Engineer: The target is L-2-amino-thiazoline-4-carboxylic acid hydrolase from Desulfovibrionaceae.

Target sequence: MTLLERRQVEAGIFLAMYTTLLREMEPLKALDTVARAVAELAEQAGRDFAAQAPDGPNFAHFCSVFELWRGSGSLDIADLNVEGNRVSFSVTRCAYVEAYRHMDLPDELAVLLSCARDEPFAKGYSPNIVMERPETIAEGAPSCPFSFIWRP

Starting binder: SSSDEFFDAFYDQFERFIDIYREAYERDDEELREVQREVREEKLRKGEFSDDEKLRIMELKVEVLLKQGYISDPFYDLIELFLDFLRERLER

Folding the sequences together gives this model.
């Protein structure tokens, strides 16, 4: 099973949670509840990935995750540049967002499940990592320009 | 029980997702298919499931999803916490 396929199953269950939460609370609170769960899962995934580093968490090992994220073409990545303690790249196509929208997820949930995982993942990996991503495809931009910086 | 609209809504959405996922993604998981068949046959014999039975059905299907690799261990733990929350609501 691919990472994309697993994310689709998870998204279906998050949709069930979100839909039922909307019956008892304000929409922003329901979305925030799911967002916190997504962030906690992503942060744990970051800690788990850091634990796999043979010599402990380090920037080169952190950057190896981008190949896992793009798997068999789930992300089209352009302009990948690694320079010392910095990496930058642009995501020009995101199959995760495409899949969630084909599942008819509410747009706010599709954005959350695709984009909100990245910064918590980096945080879970190490407090030394700062992520910047000023815009996303899910929010209407032509690409997702990522920057990660390791600050000792 | 049947008076808890939140529980009933989640159960209905969960079951609908499982049916849609299997059909839409052409995943013919034999174990999940068998669980769904057994649940259908038992519903025909009994009529309606109690809230406890609905919880056990969801737990069984989530365990099949984990075993077959459709969900991760951390996600399974999240679902189990949510199902525990649902159980506590029903016990009030």
């Amino acid at each position: 099973m691919t990472l994309l396929e697993r994310r689709q199953v998870e998204a279906g269950i998050f949709l069930a949670m979100y839909t039922t939460l909307l019956r008892e609370m304000e929409p922003l609170k329901a979305l925030d509840t799911v967002a916190r769960a997504v962030a906690e899962l992503a942060e744990q995934a970051g800690r788990d990935f850091a634990a796999q580093a043979p010599d402990g968490p380090n920037f080169a090992h952190f950057c190896s995750v981008f190949e896992l994220w793009r798997g068999s073409g789930s992300l089209d990545i352009a302009d990948l540049n690694v320079e010392g303690n910095r990496v930058s790249f642009s995501v020009t196509r995101c199959a995760y967002v495409e899949a969630y929208r084909h599942m008819d997820l509410p747009d706010e949930l599709a954005v959350l499940l695709s984009c909100a995982r990245d910064e918590p993942f980096a945080k879970g990996y190490s407090p030394n990592i700062v992520m910047e991503r000023p815009e996303t495809i899910a929010e209407g931009a032509p690409s997702c320009p990522f920057s990660f910086i390791w600050r000792p | 029980s049947s008076s808890d609209e939140f529980f009933d809504a989640f159960y209905d959405q969960f079951e609908r997702f499982i049916d849609i996922y299997r059909e839409a993604y052409e995943r013919d998981d034999e174990e999940l298919r068998e669980v769904q068949r057994e649940v259908r046959e038992e519903k025909l014999r009994k009529g309606e499931f109690s809230d406890d039975e609905k919880l056990r059905i969801m737990e069984l299907k989530v365990e099949v999803l984990l075993k077959q690799g459709y969900i991760s261990d951390p996600f399974y733990d999240l679902i189990e916490l949510f199902l525990d929350f649902l159980r506590e609501r029903l016990e009030r």

Analyst: Every structure and binding effect discussed here is computed rather than measured.

Engineer: What do the binder mutations F6L and Y70F do?

Analyst: Predicted binding is essentially unchanged, so the starting design remains our template. In helix 1, leucine keeps target T20 but trades L21 and E24 for R23. Loop residue 70 still touches target M1 and V9, suggesting its hydroxyl is dispensable.

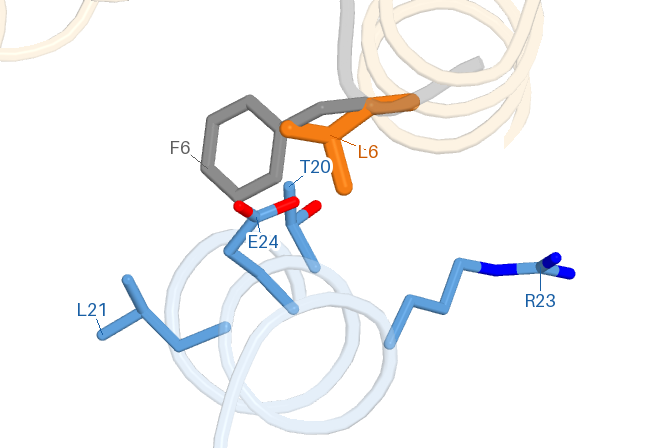
F6L beside target T20, L21, R23 and E24, with the old side chain gray, the new one orange and target residues blue. Throughout, dashed lines are the polar contacts of just the one model drawn; the text counts only contacts that most of the models share.

Engineer: And F10L, one turn along that helix?

Analyst: It is predicted to impair binding. F10 lies against target A16, M17 and T20, whereas the variant cannot be placed reliably. Leucine probably covers that patch less well than a broad ring.

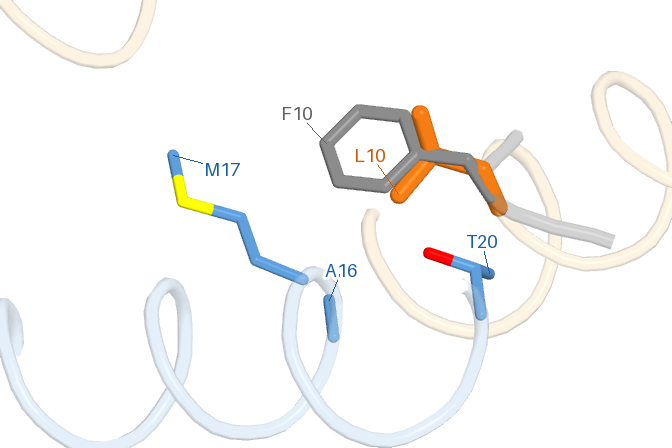
F10L laid onto the template's pose, near target A16, M17 and T20.

Engineer: How about F17G with Q36D?

Analyst: The modelled interface improves, making this the template. F17 in helix 1 touched target V9, G12 and I13; glycine only grazes G12. Meanwhile, binder F14 gains target I13, and binder L78 gains target M17. Removing the ring may let the helices settle closer, but I can't separate that from Q36D in helix 2, where neither residue makes lasting target contact.

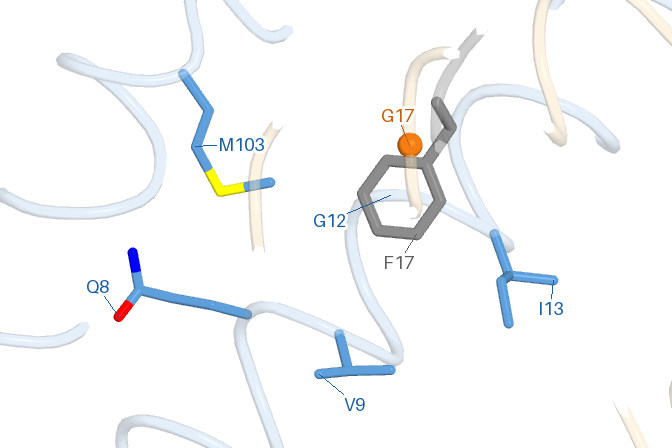
F17G with target Q8, V9, G12, I13 and M103.

Engineer: What happens with F75S and L81R, both in helix 4?

Analyst: This pair ranks higher and is carried forward. Serine gives up the ring's contacts with target I13, F14 and L41, but hydrogen-bonds to target E10, as binder S72 now does too. Arginine forms a salt bridge with target E40, where leucine had no consistent partner. Either mutation could be responsible.

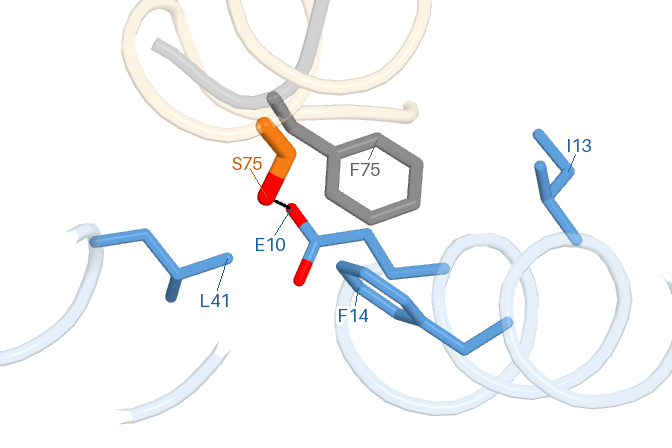
F75S among target E10, I13, F14 and L41.

Engineer: Suppose the next step combines F10L with F14W.

Analyst: The modelled interface deteriorates sharply. Leucine retains only target T20, losing A16 and M17, while tryptophan in helix 1 touches target I13 as phenylalanine did. Binder S72 also loses its hydrogen bonds to target E10. That fits the earlier F10L result, though the bulkier tryptophan may contribute.

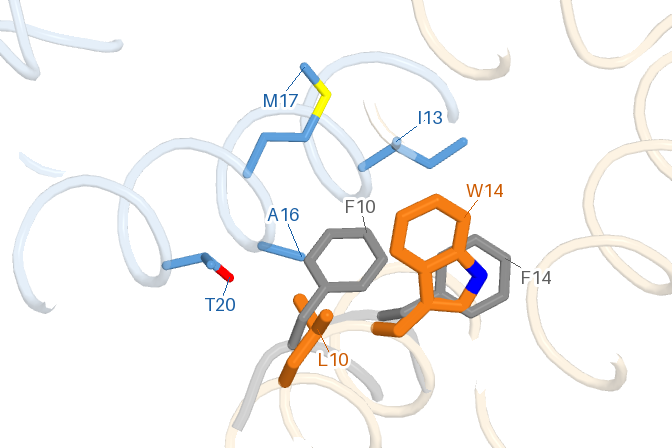
F10L and F14W facing target I13, A16, M17 and T20.

Engineer: What about A9T, Y25H and I79L together?

Analyst: They are predicted to improve binding, and all enter the template. In helix 1, threonine adds a hydrogen bond to target R23, which alanine could only touch, and reaches target T20. Loop residue 25 keeps its hydrogen bond to target Q8 and now meets target E5. In helix 4, leucine preserves isoleucine's contacts with target I13 and M17. Threonine's hydroxyl is a plausible contributor, but no mutation is isolated.

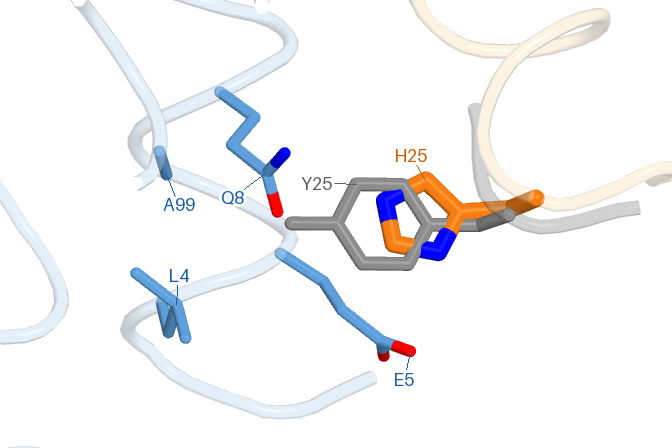
Y25H near target L4, E5, Q8 and A99.

Engineer: How do T9G and F82A fare?

Analyst: They rank far lower, with no dependable binding arrangement. Glycine removes the side chain that bonded to target R23, and alanine removes the helix 4 ring resting on target M17. Either loss could matter, and glycine may also loosen helix 1.

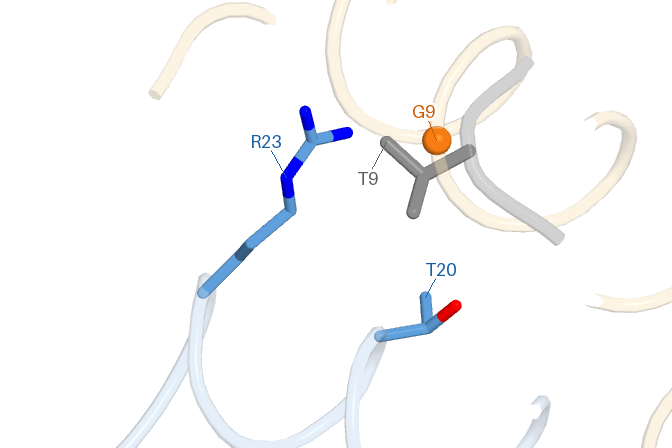
T9G beside target T20 and R23.

Engineer: And F82I alone?

Analyst: It is predicted to impair binding severely, leaving the binder's placement uncertain. Hydrophobicity alone seems insufficient opposite target M17. Isoleucine is shorter and branches near the backbone, so it probably cannot replace a flat ring against methionine.

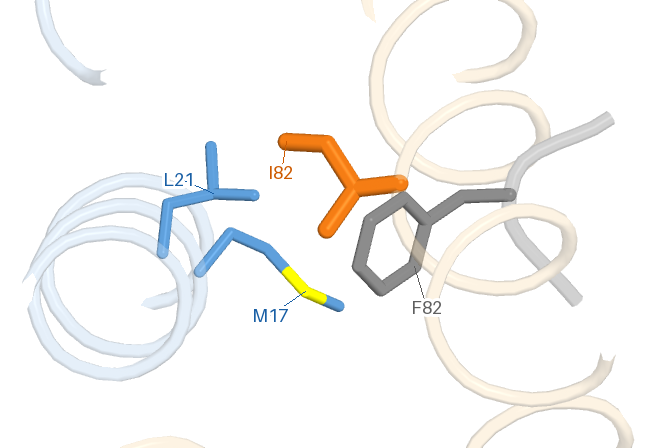
F82I with target M17 and L21.

Engineer: What does L79Q do?

Analyst: It ranks much lower, and no convincing complex emerges. Both isoleucine and leucine sat here against target I13 and M17. Burying a polar amide between those nonpolar side chains would likely cost water contacts without supplying replacement hydrogen bonds.

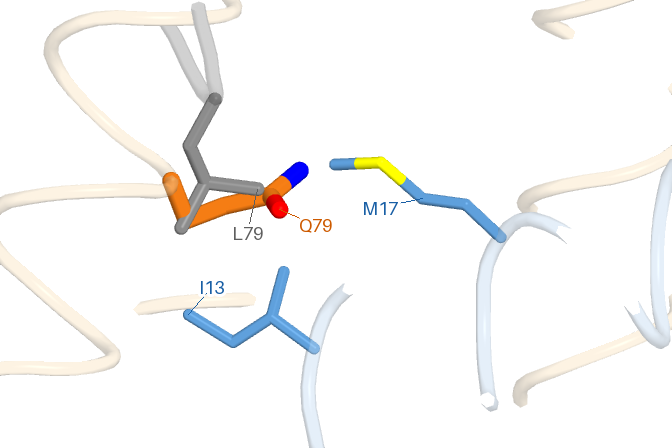
L79Q facing target I13 and M17.

Engineer: Next, F6N with R81K?

Analyst: The modelled interface deteriorates greatly. Asparagine hydrogen-bonds to target E24 but loses L21, and binder T9 and F10 slip off target T20. Lysine keeps the positive charge yet fails to hold the salt bridge to target E40, perhaps because it is shorter than arginine. Either mutation may account for the drop.

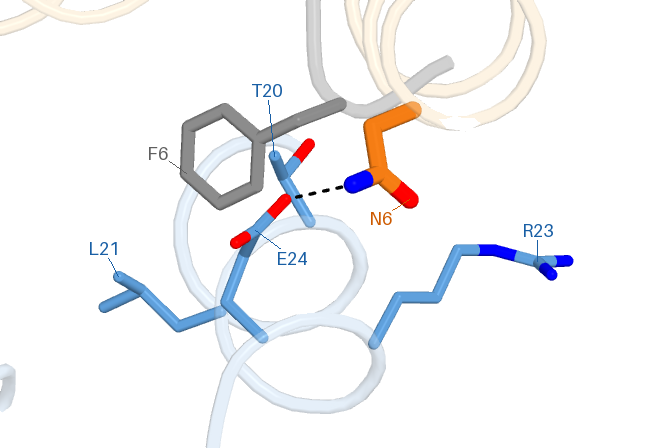
F6N among target T20, L21, R23 and E24.

Engineer: And Y21A with R81W?

Analyst: That combination ranks far lower and cannot be positioned with confidence. Y21 in helix 1 spans target M1, E5 and V9, probably too much for alanine to cover, and tryptophan has no charge to pair with target E40. The two effects remain entangled.

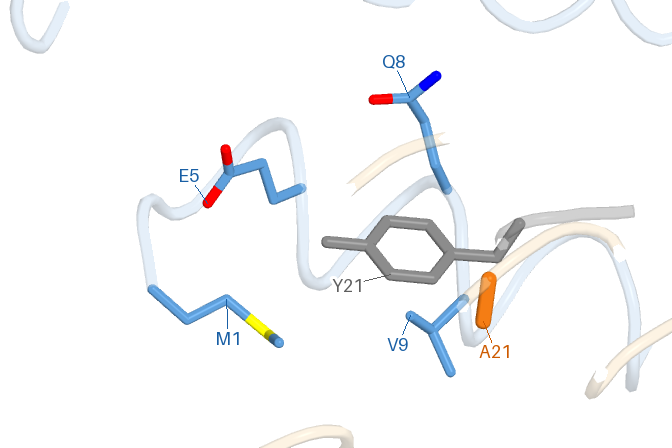
Y21A near target M1, E5, Q8 and V9.

Engineer: What about R81V by itself?

Analyst: It is predicted to impair binding heavily, with no reliable docking geometry. Valine cannot form the salt bridge to target E40, which supports a role for arginine. Earlier designs managed with leucine, though, so valine's poorer fit in helices may also count.

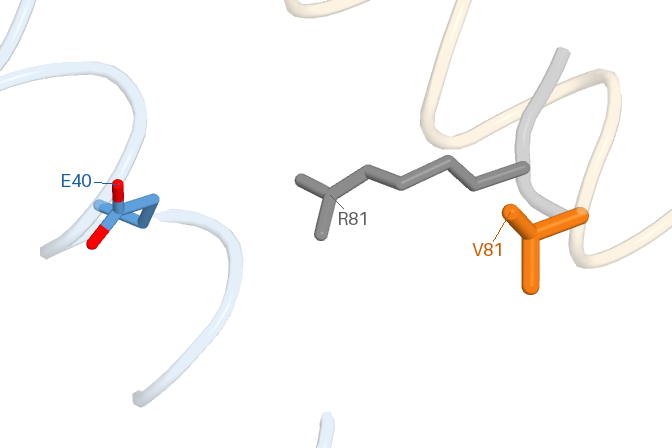
R81V opposite target E40.

Engineer: How does F10H with R27Q compare?

Analyst: It ranks far below the template, and its placement is unresolved. Histidine puts a smaller, more polar ring where F10 meets target A16, M17 and T20. Glutamine removes the charge behind helix 2's salt bridge to target E5. Both are plausible causes.

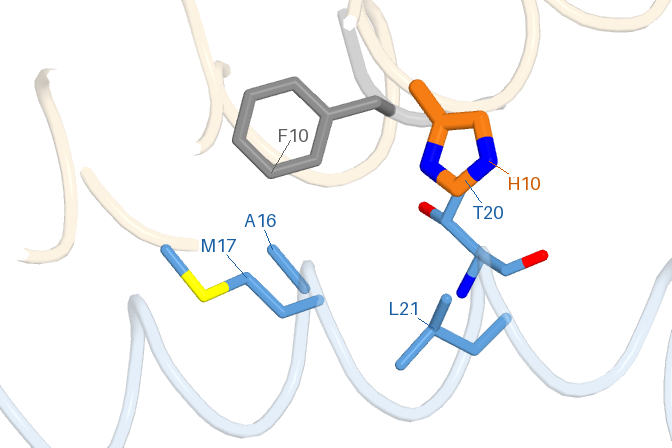
F10H laid onto the template's pose, near target A16, M17, T20 and L21.

Engineer: What if S75F restores the original residue?

Analyst: The modelled interface improves, and this becomes the template. Phenylalanine gives up serine's hydrogen bond to target E10 but still touches that residue and regains target I13 and F14. Nonpolar coverage appears worth more here. This hints that L81R drove the earlier paired gain, although the surrounding sequence has since changed.

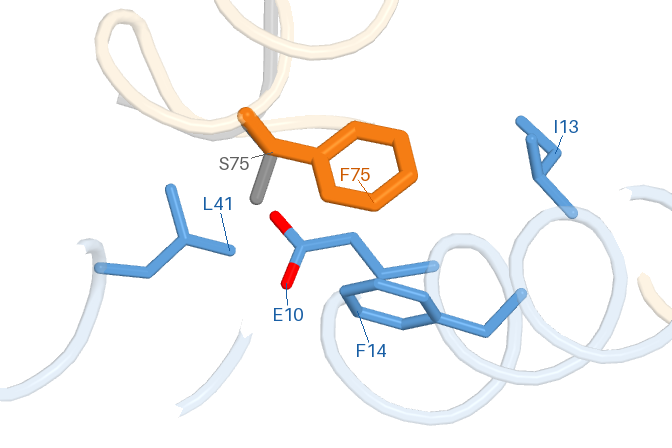
S75F among target E10, I13, F14 and L41.

Engineer: And F6I, F82L and R89K together?

Analyst: They are predicted to impair binding substantially. Isoleucine trades target L21 for R23, leucine still touches target M17, and lysine in helix 4 keeps the salt bridge to target E24. Elsewhere, binder T9 loses target T20, L79 loses target M17, and S72 loses a hydrogen bond to target E10. Losing two rings may loosen the fit, but the contacts don't identify one cause.

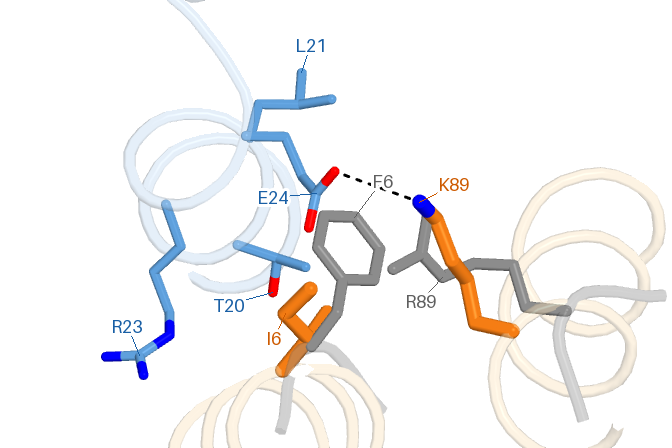
F6I and R89K beside target T20, L21, R23 and E24.

Engineer: Which design comes out best overall?

Analyst: The template from the S75F step, which ranks far higher than the start and has a confidently predicted interface. It carries A9T, F17G, Y25H, Q36D, I79L and L81R.

Final binder: SSSDEFFDTFYDQFERGIDIYREAHERDDEELREVDREVREEKLRKGEFSDDEKLRIMELKVEVLLKQGYISDPFYDLLERFLDFLRERLER

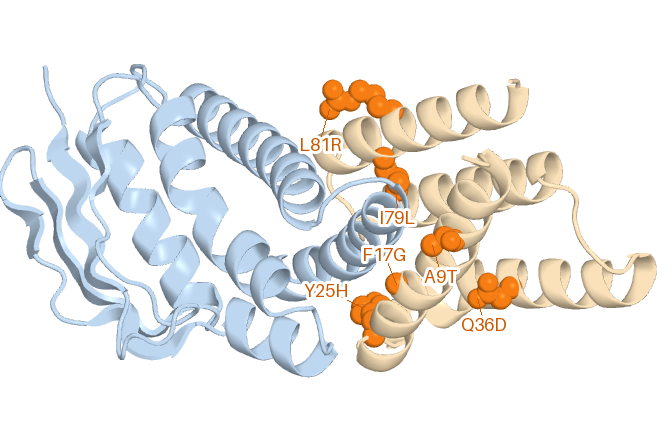
The whole final complex, with the target pale blue, the binder pale orange and side chains that differ from the start as orange spheres.

Engineer: So what does this target want from a binder?

Analyst: The predictions favor nonpolar coverage of the target helix bearing I13, F14, A16, M17 and T20. That means phenylalanine at binder positions 10, 75 and 82, and leucine or isoleucine at 79. Around this core, they favor binder R81 paired with target E40.

Support is less direct for binder T9 bonding to target R23, R27 pairing with target E5, Y21 covering target M1 and V9, and glycine at 17, since these changed only alongside other mutations. The same caution applies to position 6, where leucine appears tolerated but designs with asparagine or isoleucine rank far lower. In the final model, binder S72 and R89 also engage target E10 and E24, respectively.

The predictions argue against shrinking the rings at 10 and 82, putting a polar side chain into the nonpolar core at 75 or 79, or giving up arginine at 81.